The target is a citrate lyase holo-[acyl-carrier protein] synthase from Cohaesibacter, or possibly one domain of it: MKEPCWTDGPEVALKDMLLARERRVRRREDGLAHYRMPTITFSVVMPGPVKLCPMSELLAKEAERAVHEKLSAKGWENHMLWSQNASTGPEALFAVASEAEKLKKAMVELEERHPLGRLWDLDVHGADGRAVSRRDIGMAPRRCLICDQPAHACARSRTHEIGDIIRAMEERMRSYLEK

The starting binder is an antibody Fv: VH: QVQLVQSGAEVKKPGSSVKVSCKASGGTLYSSTTSWVRQAPGQGLEWMGWIISMFGKTNYAQKFQGRVIITADESSNTAYMELNSLKSEDTAVYYCAKPFIQRLGPGRLKYIDAFDIWGQGTMVTVSS VL: DIVLTQTPLSLPVSLGDQASISCRSSQSLVGSNGTSYLHWYLQKPGQSPKLLIYKASNRFSGVPDRFSGSGSGTDFTLKISRVEAEDLGVYFCSQNFKPNTITFGAGTKLELK

Predicted structure:
């Protein structure tokens, strides 16, 4: 079986990423203003300048399915307001009629328990527009994909090469697909 | 501040269609949501529907479902309301309106649900 | 749909009078955060509606303090402490308790005796 080129895709500049971030905030703000409920912002943090590739597209597809299944199991009214595989990377936005802290707990559980959950980023904001952190609900910081250190500490110290991070992501993807 | 400028008055025959435009200009402290409200002569206000232009999502009042099409062009900051199969009772002034949003900081909003920004109105007369 | 019933439909006044306008909703307009989603507008002849009061009791920017809103749930009141000539026109209440369904009261015409 021929393996796909998981990280093949267009390179993007910092300017493009900053503009995408601004648009993401505007979308969330408009969604909040209209729906008056907590939101989930999905993204994939890809190392390096390639943000849209077969790997990130698959991660996005599986994340949207997993989020939908989780919200349905909870019985929470929800709306997928936006979903796009832009050159700056896949993004999605959900509005969910739940308590913000319960929503955050459910998203952290999904990130920790789903085989691909460590590879995606599910940010929760309350109906007041404030981000809900893992600390706000008494949960531990996100762990590094390669070692058991806090993820931000590993990224800041450059403990792992970009290539090693990509290989770890690809290994998780390959293992997931073989099931 | 933000202004909503609508297209000019129109005279139409029964059975035809009308498309009214609403261009937003000035300021950045407004929602991407645009509502359309009409007022028949001597009558009250009647909500027709809205569009959230950033998402391309629309919702129409039941009375107008099937006859109204609300669209938007983000590049020109213009929303449109098209009303089909016109009847004499559709003679009215048509307004666009927007709710107000003020940002208090990153991810923090002061939201005024009510319409603080209204277009000048567009008279549509339907007569044979 | 949520029906808003305004009373009176016509309110003759003399300048300087206090005026009181009622709006009753067919169901509660209180959201989960305790906010009542009821708003008041003034429409002067030949003009677009202008926002006066939002979320039952909050005066919009530039609205004189002689205007006040009160009430919660289903019963709401707009008061004008001293009517001035510029206050004449038609007053509408409006609700957007559910953002996808918006309704207006029939209006109250404030006019000189």
């Amino acid at each position: 079986m021929k393996e796909p080129c998981w990280t093949d895709g267009p390179e993007v500049a910092l300017k493009d990423m900053l503009l995408a971030r601004e648009r993401r905030v505007r979308r969330r703000e408009d969604g909040l203003a209209h729906y008056r409920m907590p939101t989930i912002t999905f993204s994939v943090v890809m190392p390096g300048p390639v943000k849209l590739c077969p790997m990130s597209e698959l991660l996005a597809k599986e994340a949207e399915r997993a989020v939908h299944e989780k919200l349905s199991a909870k019985g929470w009214e929800n709306h997928m307001l936006w979903s796009q595989n832009a050159s700056t990377g896949p993004e999605a936005l959900f509005a969910v009629a739940s308590e913000a802290e319960k929503l955050k707990k459910a998203m952290v559980e999904l990130e920790e328990r789903h085989p691909l959950g460590r590879l995606w980023d599910l940010d929760v904001h309350g109906a007041d527009g404030r981000a809900v952190s893992r600390r706000d609900i008494g949960m531990a910081p996100r762990r590094c994909l390669i070692c058991d250190q806090p993820a931000h500490a590993c990224a800041r110290s450059r403990t792992h090469e970009i290539g090693d991070i990509i290989r770890a992501m690809e290994e998780r993807m390959r293992s997931y697909l073989e099931k | 501040q933000v202004q909503l400028v609508q297209s000019g008055a129109e005279v139409k025959k029964p059975g035809s269609s009308v498309k009214v435009s609403c261009k937003a200009s000035g300021g950045t402290l407004y929602s991407s949501t645009t509502s359309w409200v009409r007022q028949a002569p001597g009558q009250g206000l009647e909500w027709m529907g809205w569009i959230i232009s950033m998402f391309g999502k629309t919702n129409y009042a039941q009375k107008f479902q099937g006859r109204v099409i609300i669209t938007a062009d983000e590049s020109s900051n213009t929303a449109y309301m098209e009303l089909n199969s016109l009847k004499s009772e559709d003679t009215a002034v048509y307004y666009c309106a927007k709710p107000f949003i003020q940002r208090l900081g990153p991810g923090r909003l002061k939201y005024i649900d009510a319409f603080d920004i209204w277009g000048q109105g567009t008279m549509v007369t339907v007569s044979s | 749909d949520i029906v808003l019933t305004q009373t009176p439909l016509s309110l003759p006044v003399s300048l300087g009078d206090q005026a009181s306008i009622s709006c009753r909703s067919s169901q509660s307009l209180v959201g989960s955060n305790g906010t009542s989603y009821l708003h008041w507008y003034l429409q002067k002849p030949g003009q677009s509606p202008k926002l006066l009061i939002y979320k039952a009791s909050n005066r919009f920017s530039g609205v004189p303090d002689r205007f006040s809103g009160s009430g919660s749930g289903t019963d709401f009141t707009l008061k004008i402490s001293r009517v001035e000539a510029e206050d004449l026109g038609v007053y509408f209440c409006s609700q957007n308790f559910k953002p996808n369904t918006i309704t207006f009261g029939a209006g109250t015409k404030l006019e000189l005796k």

The site centres on a target helix that includes Arg26 through Tyr35, along with the loop residue Arg36 and nearby strands. Heavy-chain loops cover the helix, while the light chain gathers around Arg36. Binder residues carry the prefix H: or L: and are numbered sequentially along each chain; unprefixed residues are the target's. All structures and outcomes here are computed, and none has been tested by experiment.

## Round 1: CDR-H1

What does H:L29S, a swap of leucine for a small polar residue, do?

Result: The variant ranks higher and becomes the parent sequence. Neither H:Leu29 nor H:Ser29 holds a steady contact with the target, so contacts do not explain the gain.

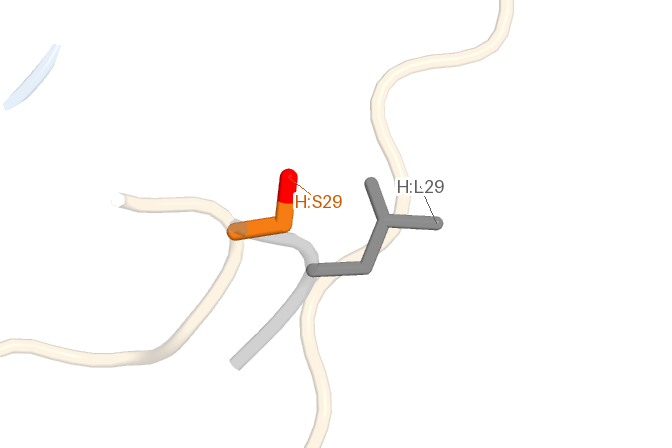
H:L29S, with the old side chain gray and the new one orange; target residues, blue in these close-ups, are too distant to appear here. Dashes in these pictures mark polar contacts in a single prediction; the description keeps to bonds found in a majority of the models.

## Round 2: CDR-L3

What happens when L:N96K, L:F97L and L:P99S come together?

Result: Predicted affinity falls sharply. In the parent, L:Asn96 and L:Phe97 make backbone hydrogen bonds to Arg36, and L:Pro99 rests against His34. The variant has no reliable pose. A lysine near Arg36 could be repelled, but no single mutation can be blamed.

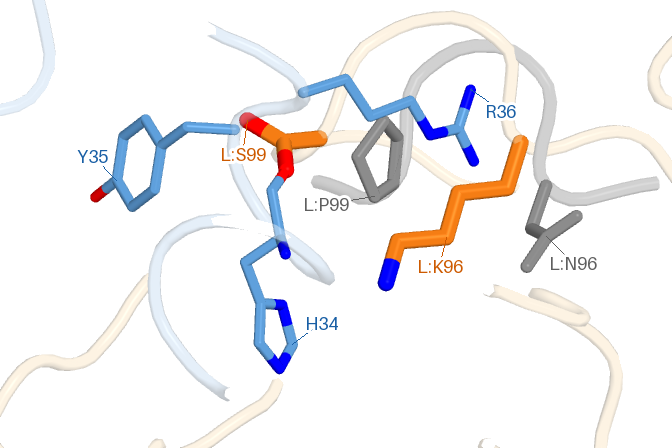
L:P99S and L:N96K beside target His34, Tyr35 and Arg36.

## Round 3: L:Pro99

And L:P99S by itself?

Result: The ranking is essentially unchanged, and the parent stays. Serine keeps the contact with His34 and adds a hydrogen bond to its backbone, with no net benefit. This suggests that the previous loss involved L:N96K, L:F97L or both.

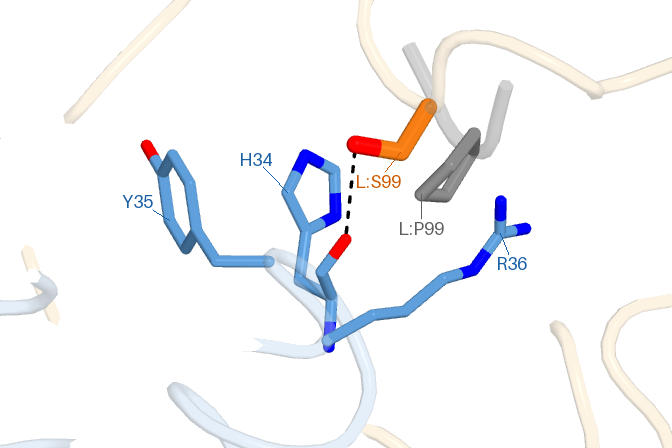
L:P99S with target His34, Tyr35 and Arg36.

## Round 4: CDR-H1 and CDR-L3

How does the binder fare with H:S32G, L:N96D and L:P99T?

Result: It is a far poorer predicted binder. Glycine lacks the hydroxyl that H:Ser32 can offer its hydrogen-bond partner Asp30, while the other mutations alter residues touching Arg36 and His34. The model cannot place this variant with confidence, so the new contacts are unknown.

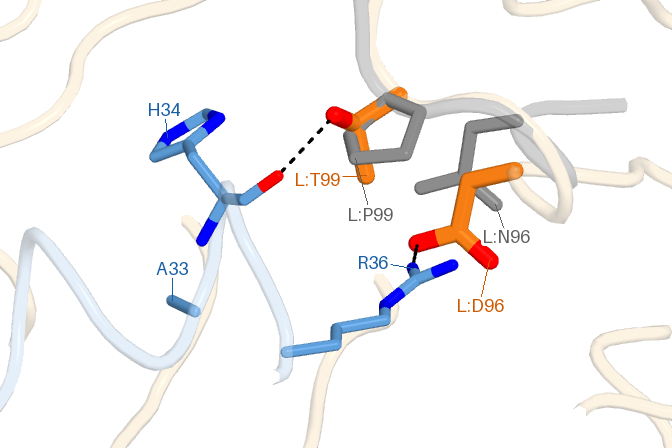
L:P99T and L:N96D near target Ala33, His34 and Arg36.

## Round 5: Three loops

What comes of the larger side chains in H:S32R, H:L109F and L:P99I?

Result: The trio is predicted to destabilize the complex severely. The original residues meet Asp30, Glu29 and His34, respectively. Crowding along the helix is plausible, but without a dependable pose it remains a guess.

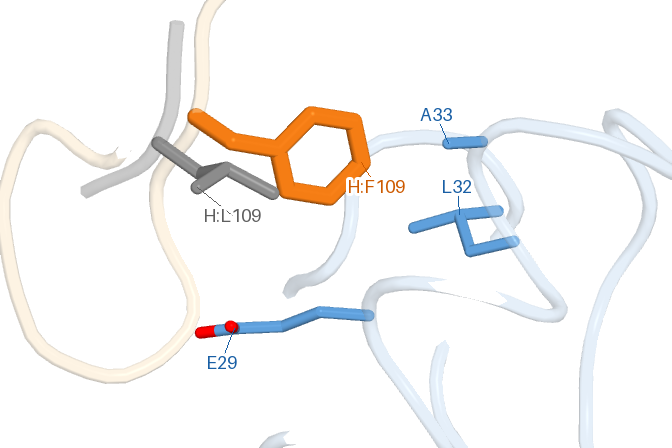
H:L109F near target Glu29, Leu32 and Ala33.

## Round 6: CDR-H1 and CDR-H3

What is the effect of H:Y30L, H:P106G and H:Y111F?

Result: Predicted affinity rises greatly, and all three mutations enter the parent sequence. H:Tyr111 touched Ala33, whereas H:Phe111 lies against both Leu32 and Ala33, a nonpolar patch that should suit a ring without a hydroxyl. H:Leu30 gives up the backbone hydrogen bond to Arg26. H:Gly106 grazes Arg130, where proline had no lasting contact.

Elsewhere, H:Arg108 settles against Arg130 despite their like charges, H:Met54 reaches Arg23, and H:Lys57 leaves Leu81. Glycine may let CDR-H3 fit the surface more closely, but the credit belongs to the set.

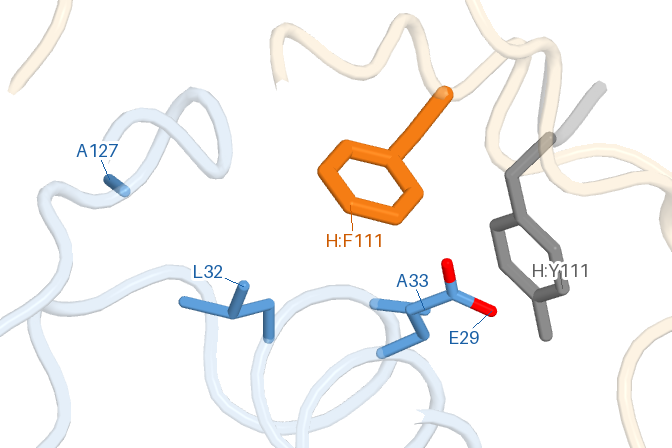
H:Y111F among target Glu29, Leu32, Ala33 and Ala127.

## Round 7: L:Pro99

How does L:P99I alone affect the new parent?

Result: It ranks about level and is not kept. Proline touches His34 and Arg36, while isoleucine touches His34 and Tyr35, and H:Met54 loses Arg23. As with serine, the His34 contact survives, so the proline ring appears dispensable.

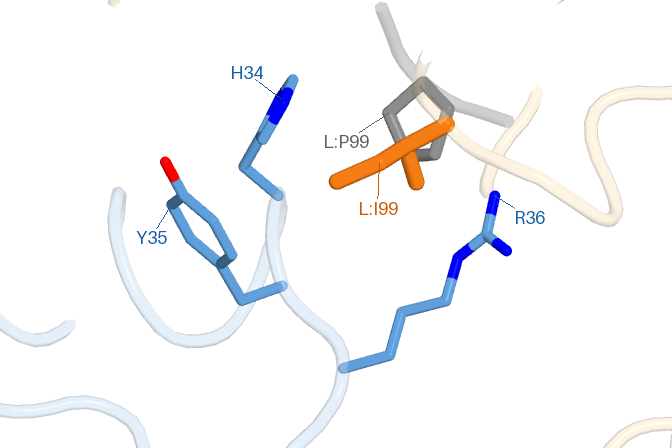
L:P99I beside target His34, Tyr35 and Arg36.

## Round 8: CDR-H3 and CDR-L3

What if H:R108K and H:I112P accompany L:P99I?

Result: Predicted binding holds steady, leaving the parent in place. H:Lys108 lies against Arg130 as arginine did, with the same charge. Neither H:Ile112 nor H:Pro112 engages the target consistently, and L:Ile99 keeps His34 but not Arg36. H:Thr28 picks up Arg26 as H:Met54 lets go of Arg23.

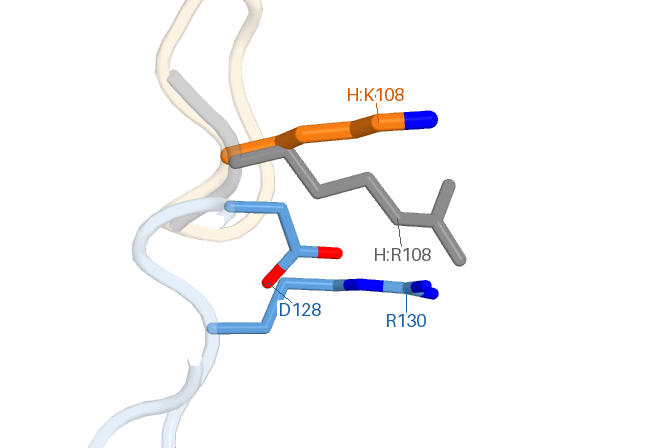
H:R108K near target Asp128 and Arg130.

## Round 9: CDR-H2 and CDR-L1

Where do H:I52Q, H:K57H and L:Y37F take the design?

Result: It ranks much lower. H:Gln52 still meets His34, and L:Phe37 still meets Arg36. H:His57 leans on Leu81, where lysine only brushed Tyr35. H:Thr33 gains a hydrogen bond to His34, and H:Met54 loses Arg23. These contacts offer little explanation, though burying a polar glutamine in place of isoleucine could be costly.

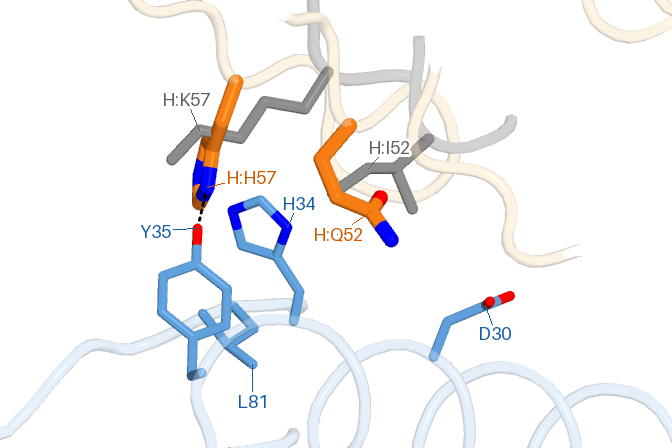
H:I52Q and H:K57H with target Asp30, His34, Tyr35 and Leu81.

## Round 10: CDR-H2 and CDR-L3

What follows when two acidic mutations, H:G56E and L:N96D, join L:P99I?

Result: The variant is predicted to bind much worse. H:Glu56, like the glycine, finds no steady partner. L:Asp96 keeps the backbone hydrogen bond to Arg36 and adds a salt bridge, L:Ile99 touches His34 and Tyr35, and H:Leu30 gains a backbone hydrogen bond to Arg26. Since L:P99I alone is neutral, suspicion falls on the acids.

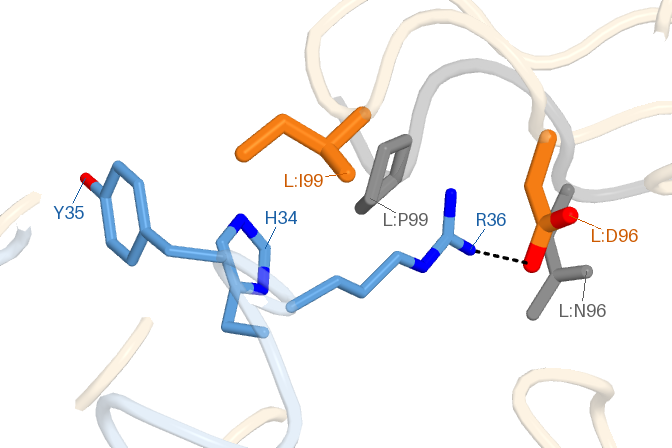
L:P99I and L:N96D beside target His34, Tyr35 and Arg36.

## Round 11: L:Asn96

What does L:N96D do alone?

Result: Predicted affinity drops steeply. Aspartate again keeps the backbone hydrogen bond and forms a salt bridge with Arg36. H:Met54 loses Arg23, but that also happens in neutral rounds, so the contacts do not account for the drop.

Arg36 already pairs with H:Asp113, and a second acid may cost more in lost hydration than it returns. The lysine variant in round 2 also fared badly, albeit with other mutations, which fits a position that prefers no charge.

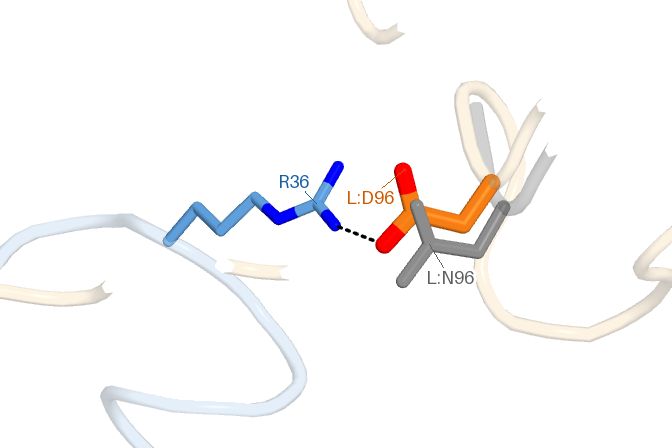
L:N96D next to target Arg36.

## Round 12: The heavy-chain loops

How do H:S32E, H:W50Y and H:I101V work together?

Result: They make a much poorer predicted binder. H:Ser32 bonds to Asp30 through both backbone and side chain; glutamate keeps only the backbone bond and presses one acid against another. H:Tyr50 retains tryptophan's contact with His34 and adds a hydrogen bond. H:Val101 scarcely reaches Ala33, whereas isoleucine covered Glu29 and Ala33, and H:Phe55 loses Asp30. Repulsion and looser packing may both contribute.

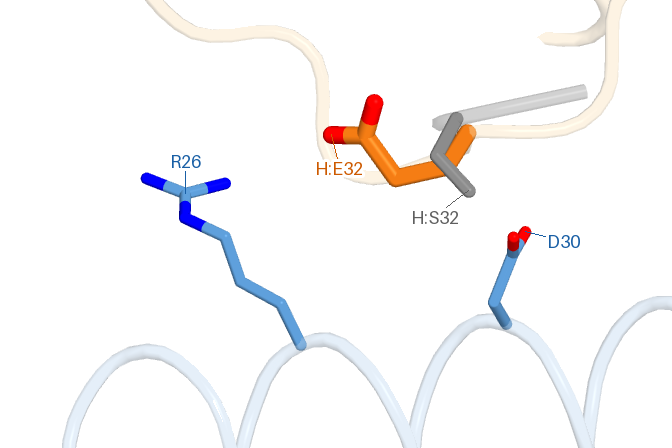
H:S32E near target Arg26 and Asp30.

## Round 13: H:Ser31

What about an aromatic ring in CDR-H1, through H:S31F?

Result: The design ranks lower. In the parent, H:Ser31 forms a hydrogen bond with Asp30. Phenylalanine cannot replace it and only skims Arg26. Because this mutation stands alone, it is good evidence that the small hydroxyl side chain is useful here.

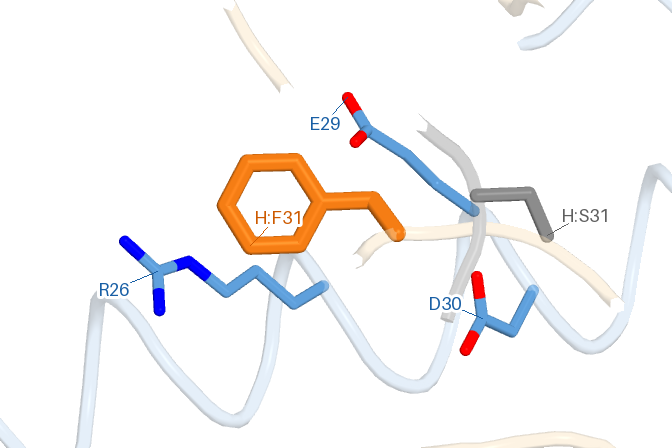
H:S31F with target Arg26, Glu29 and Asp30.

## Round 14: CDR-H1 and CDR-H3

What do H:S31D, H:S32P and H:R108F bring?

Result: They are predicted to destabilize the complex greatly. No trustworthy pose emerges. Both hydroxyls facing Asp30 are gone, aspartate brings a like charge, and proline has no backbone NH to donate. These are plausible causes, though replacing H:Arg108, which lay against Arg130, may also matter.

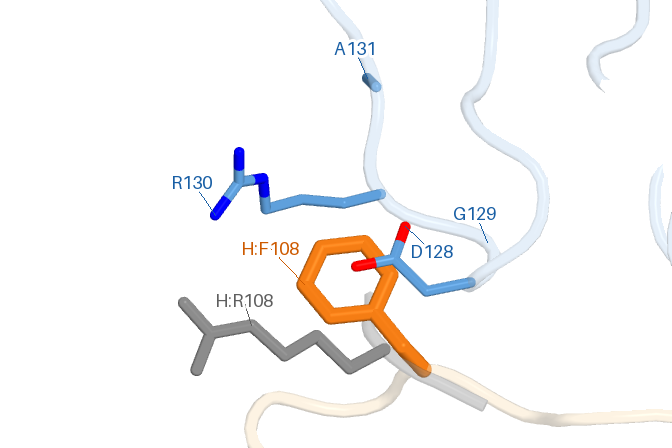
H:R108F, with the variant laid onto the parent's pose, near target Asp128, Gly129, Arg130 and Ala131.

## Round 15: CDR-H1 and the light chain

How does the complex respond to H:S32R, L:Y37H and L:P99S?

Result: The variant ranks far below the parent. H:Arg32 keeps the backbone bond to Asp30, but trades serine's side-chain bond for packing and comes up against the positive Arg26. H:Ser31 loses its bond to Asp30 and H:Ile101 loses Glu29, while H:Met54 gains Asp30.

L:His37 fails to hold tyrosine's contact with Arg36, and L:Ser99 bonds to the His34 backbone. Since L:P99S was tolerated earlier, the other two mutations are likelier causes.

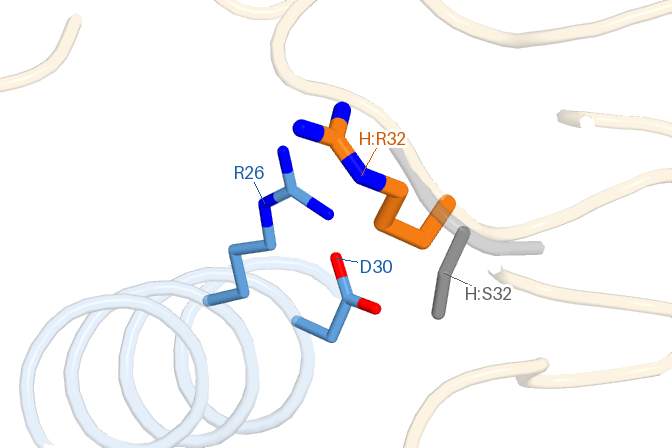
H:S32R near target Arg26 and Asp30.

## Round 16: H:Arg108

What does H:R108K do on its own?

Result: Predicted affinity stays about the same, and the parent is retained. Lysine reproduces both the packing against Arg130 and the nearness of like charges, so either long basic side chain seems to serve.

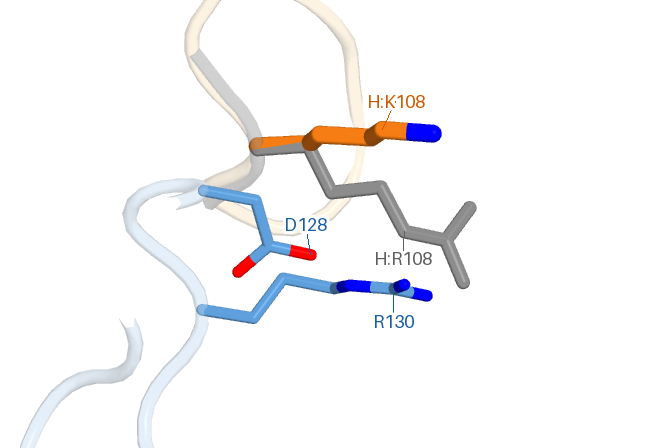
H:R108K beside target Asp128 and Arg130.

## The final design

The best design is the parent from round 6, carrying H:L29S, H:Y30L, H:P106G and H:Y111F. It is predicted to bind far better than the starting antibody, and its interface is modelled with confidence.

Its sequence is: VH: QVQLVQSGAEVKKPGSSVKVSCKASGGTSLSSTTSWVRQAPGQGLEWMGWIISMFGKTNYAQKFQGRVIITADESSNTAYMELNSLKSEDTAVYYCAKPFIQRLGGGRLKFIDAFDIWGQGTMVTVSS VL: DIVLTQTPLSLPVSLGDQASISCRSSQSLVGSNGTSYLHWYLQKPGQSPKLLIYKASNRFSGVPDRFSGSGSGTDFTLKISRVEAEDLGVYFCSQNFKPNTITFGAGTKLELK

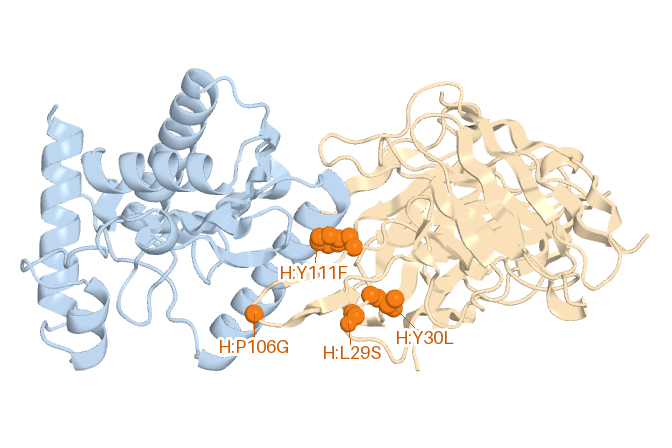
The whole final complex, with the target pale blue, the binder pale orange and side chains that differ from the start as orange spheres.

## What this target wants

At Asp30, the predictions favor small hydrogen-bond donors, H:Ser31 and H:Ser32. Every variant replacing either ranks lower, although only H:Ser31 is tested alone.

Along the helix, they favor nonpolar cover: H:Phe111 on Leu32 and Ala33, H:Ile101 on Glu29 and Ala33, and H:Trp50 and H:Ile52 on His34. H:Met54 lies along Arg23, Arg26 and Arg27, while H:Phe55 bridges the helix to Leu81, Trp82 and Leu93. These roles rest on modelled contacts and combined mutations rather than single tests.

Salt bridges join H:Glu74 to Arg23, H:Arg103 to Glu29 and H:Asp113 to Arg36. Arg36 also meets the ring of L:Tyr37 and the backbones of L:Asn96 and L:Phe97. CDR-H3 extends to a target loop, where H:Leu109 shares a backbone hydrogen bond with Asp128. There is latitude at H:Arg108, which accepts lysine, and L:Pro99, which accepts serine or isoleucine.

The predictions argue against bulky or charged replacements for the serines facing Asp30, and against charge in place of L:Asn96, even when it adds a salt bridge.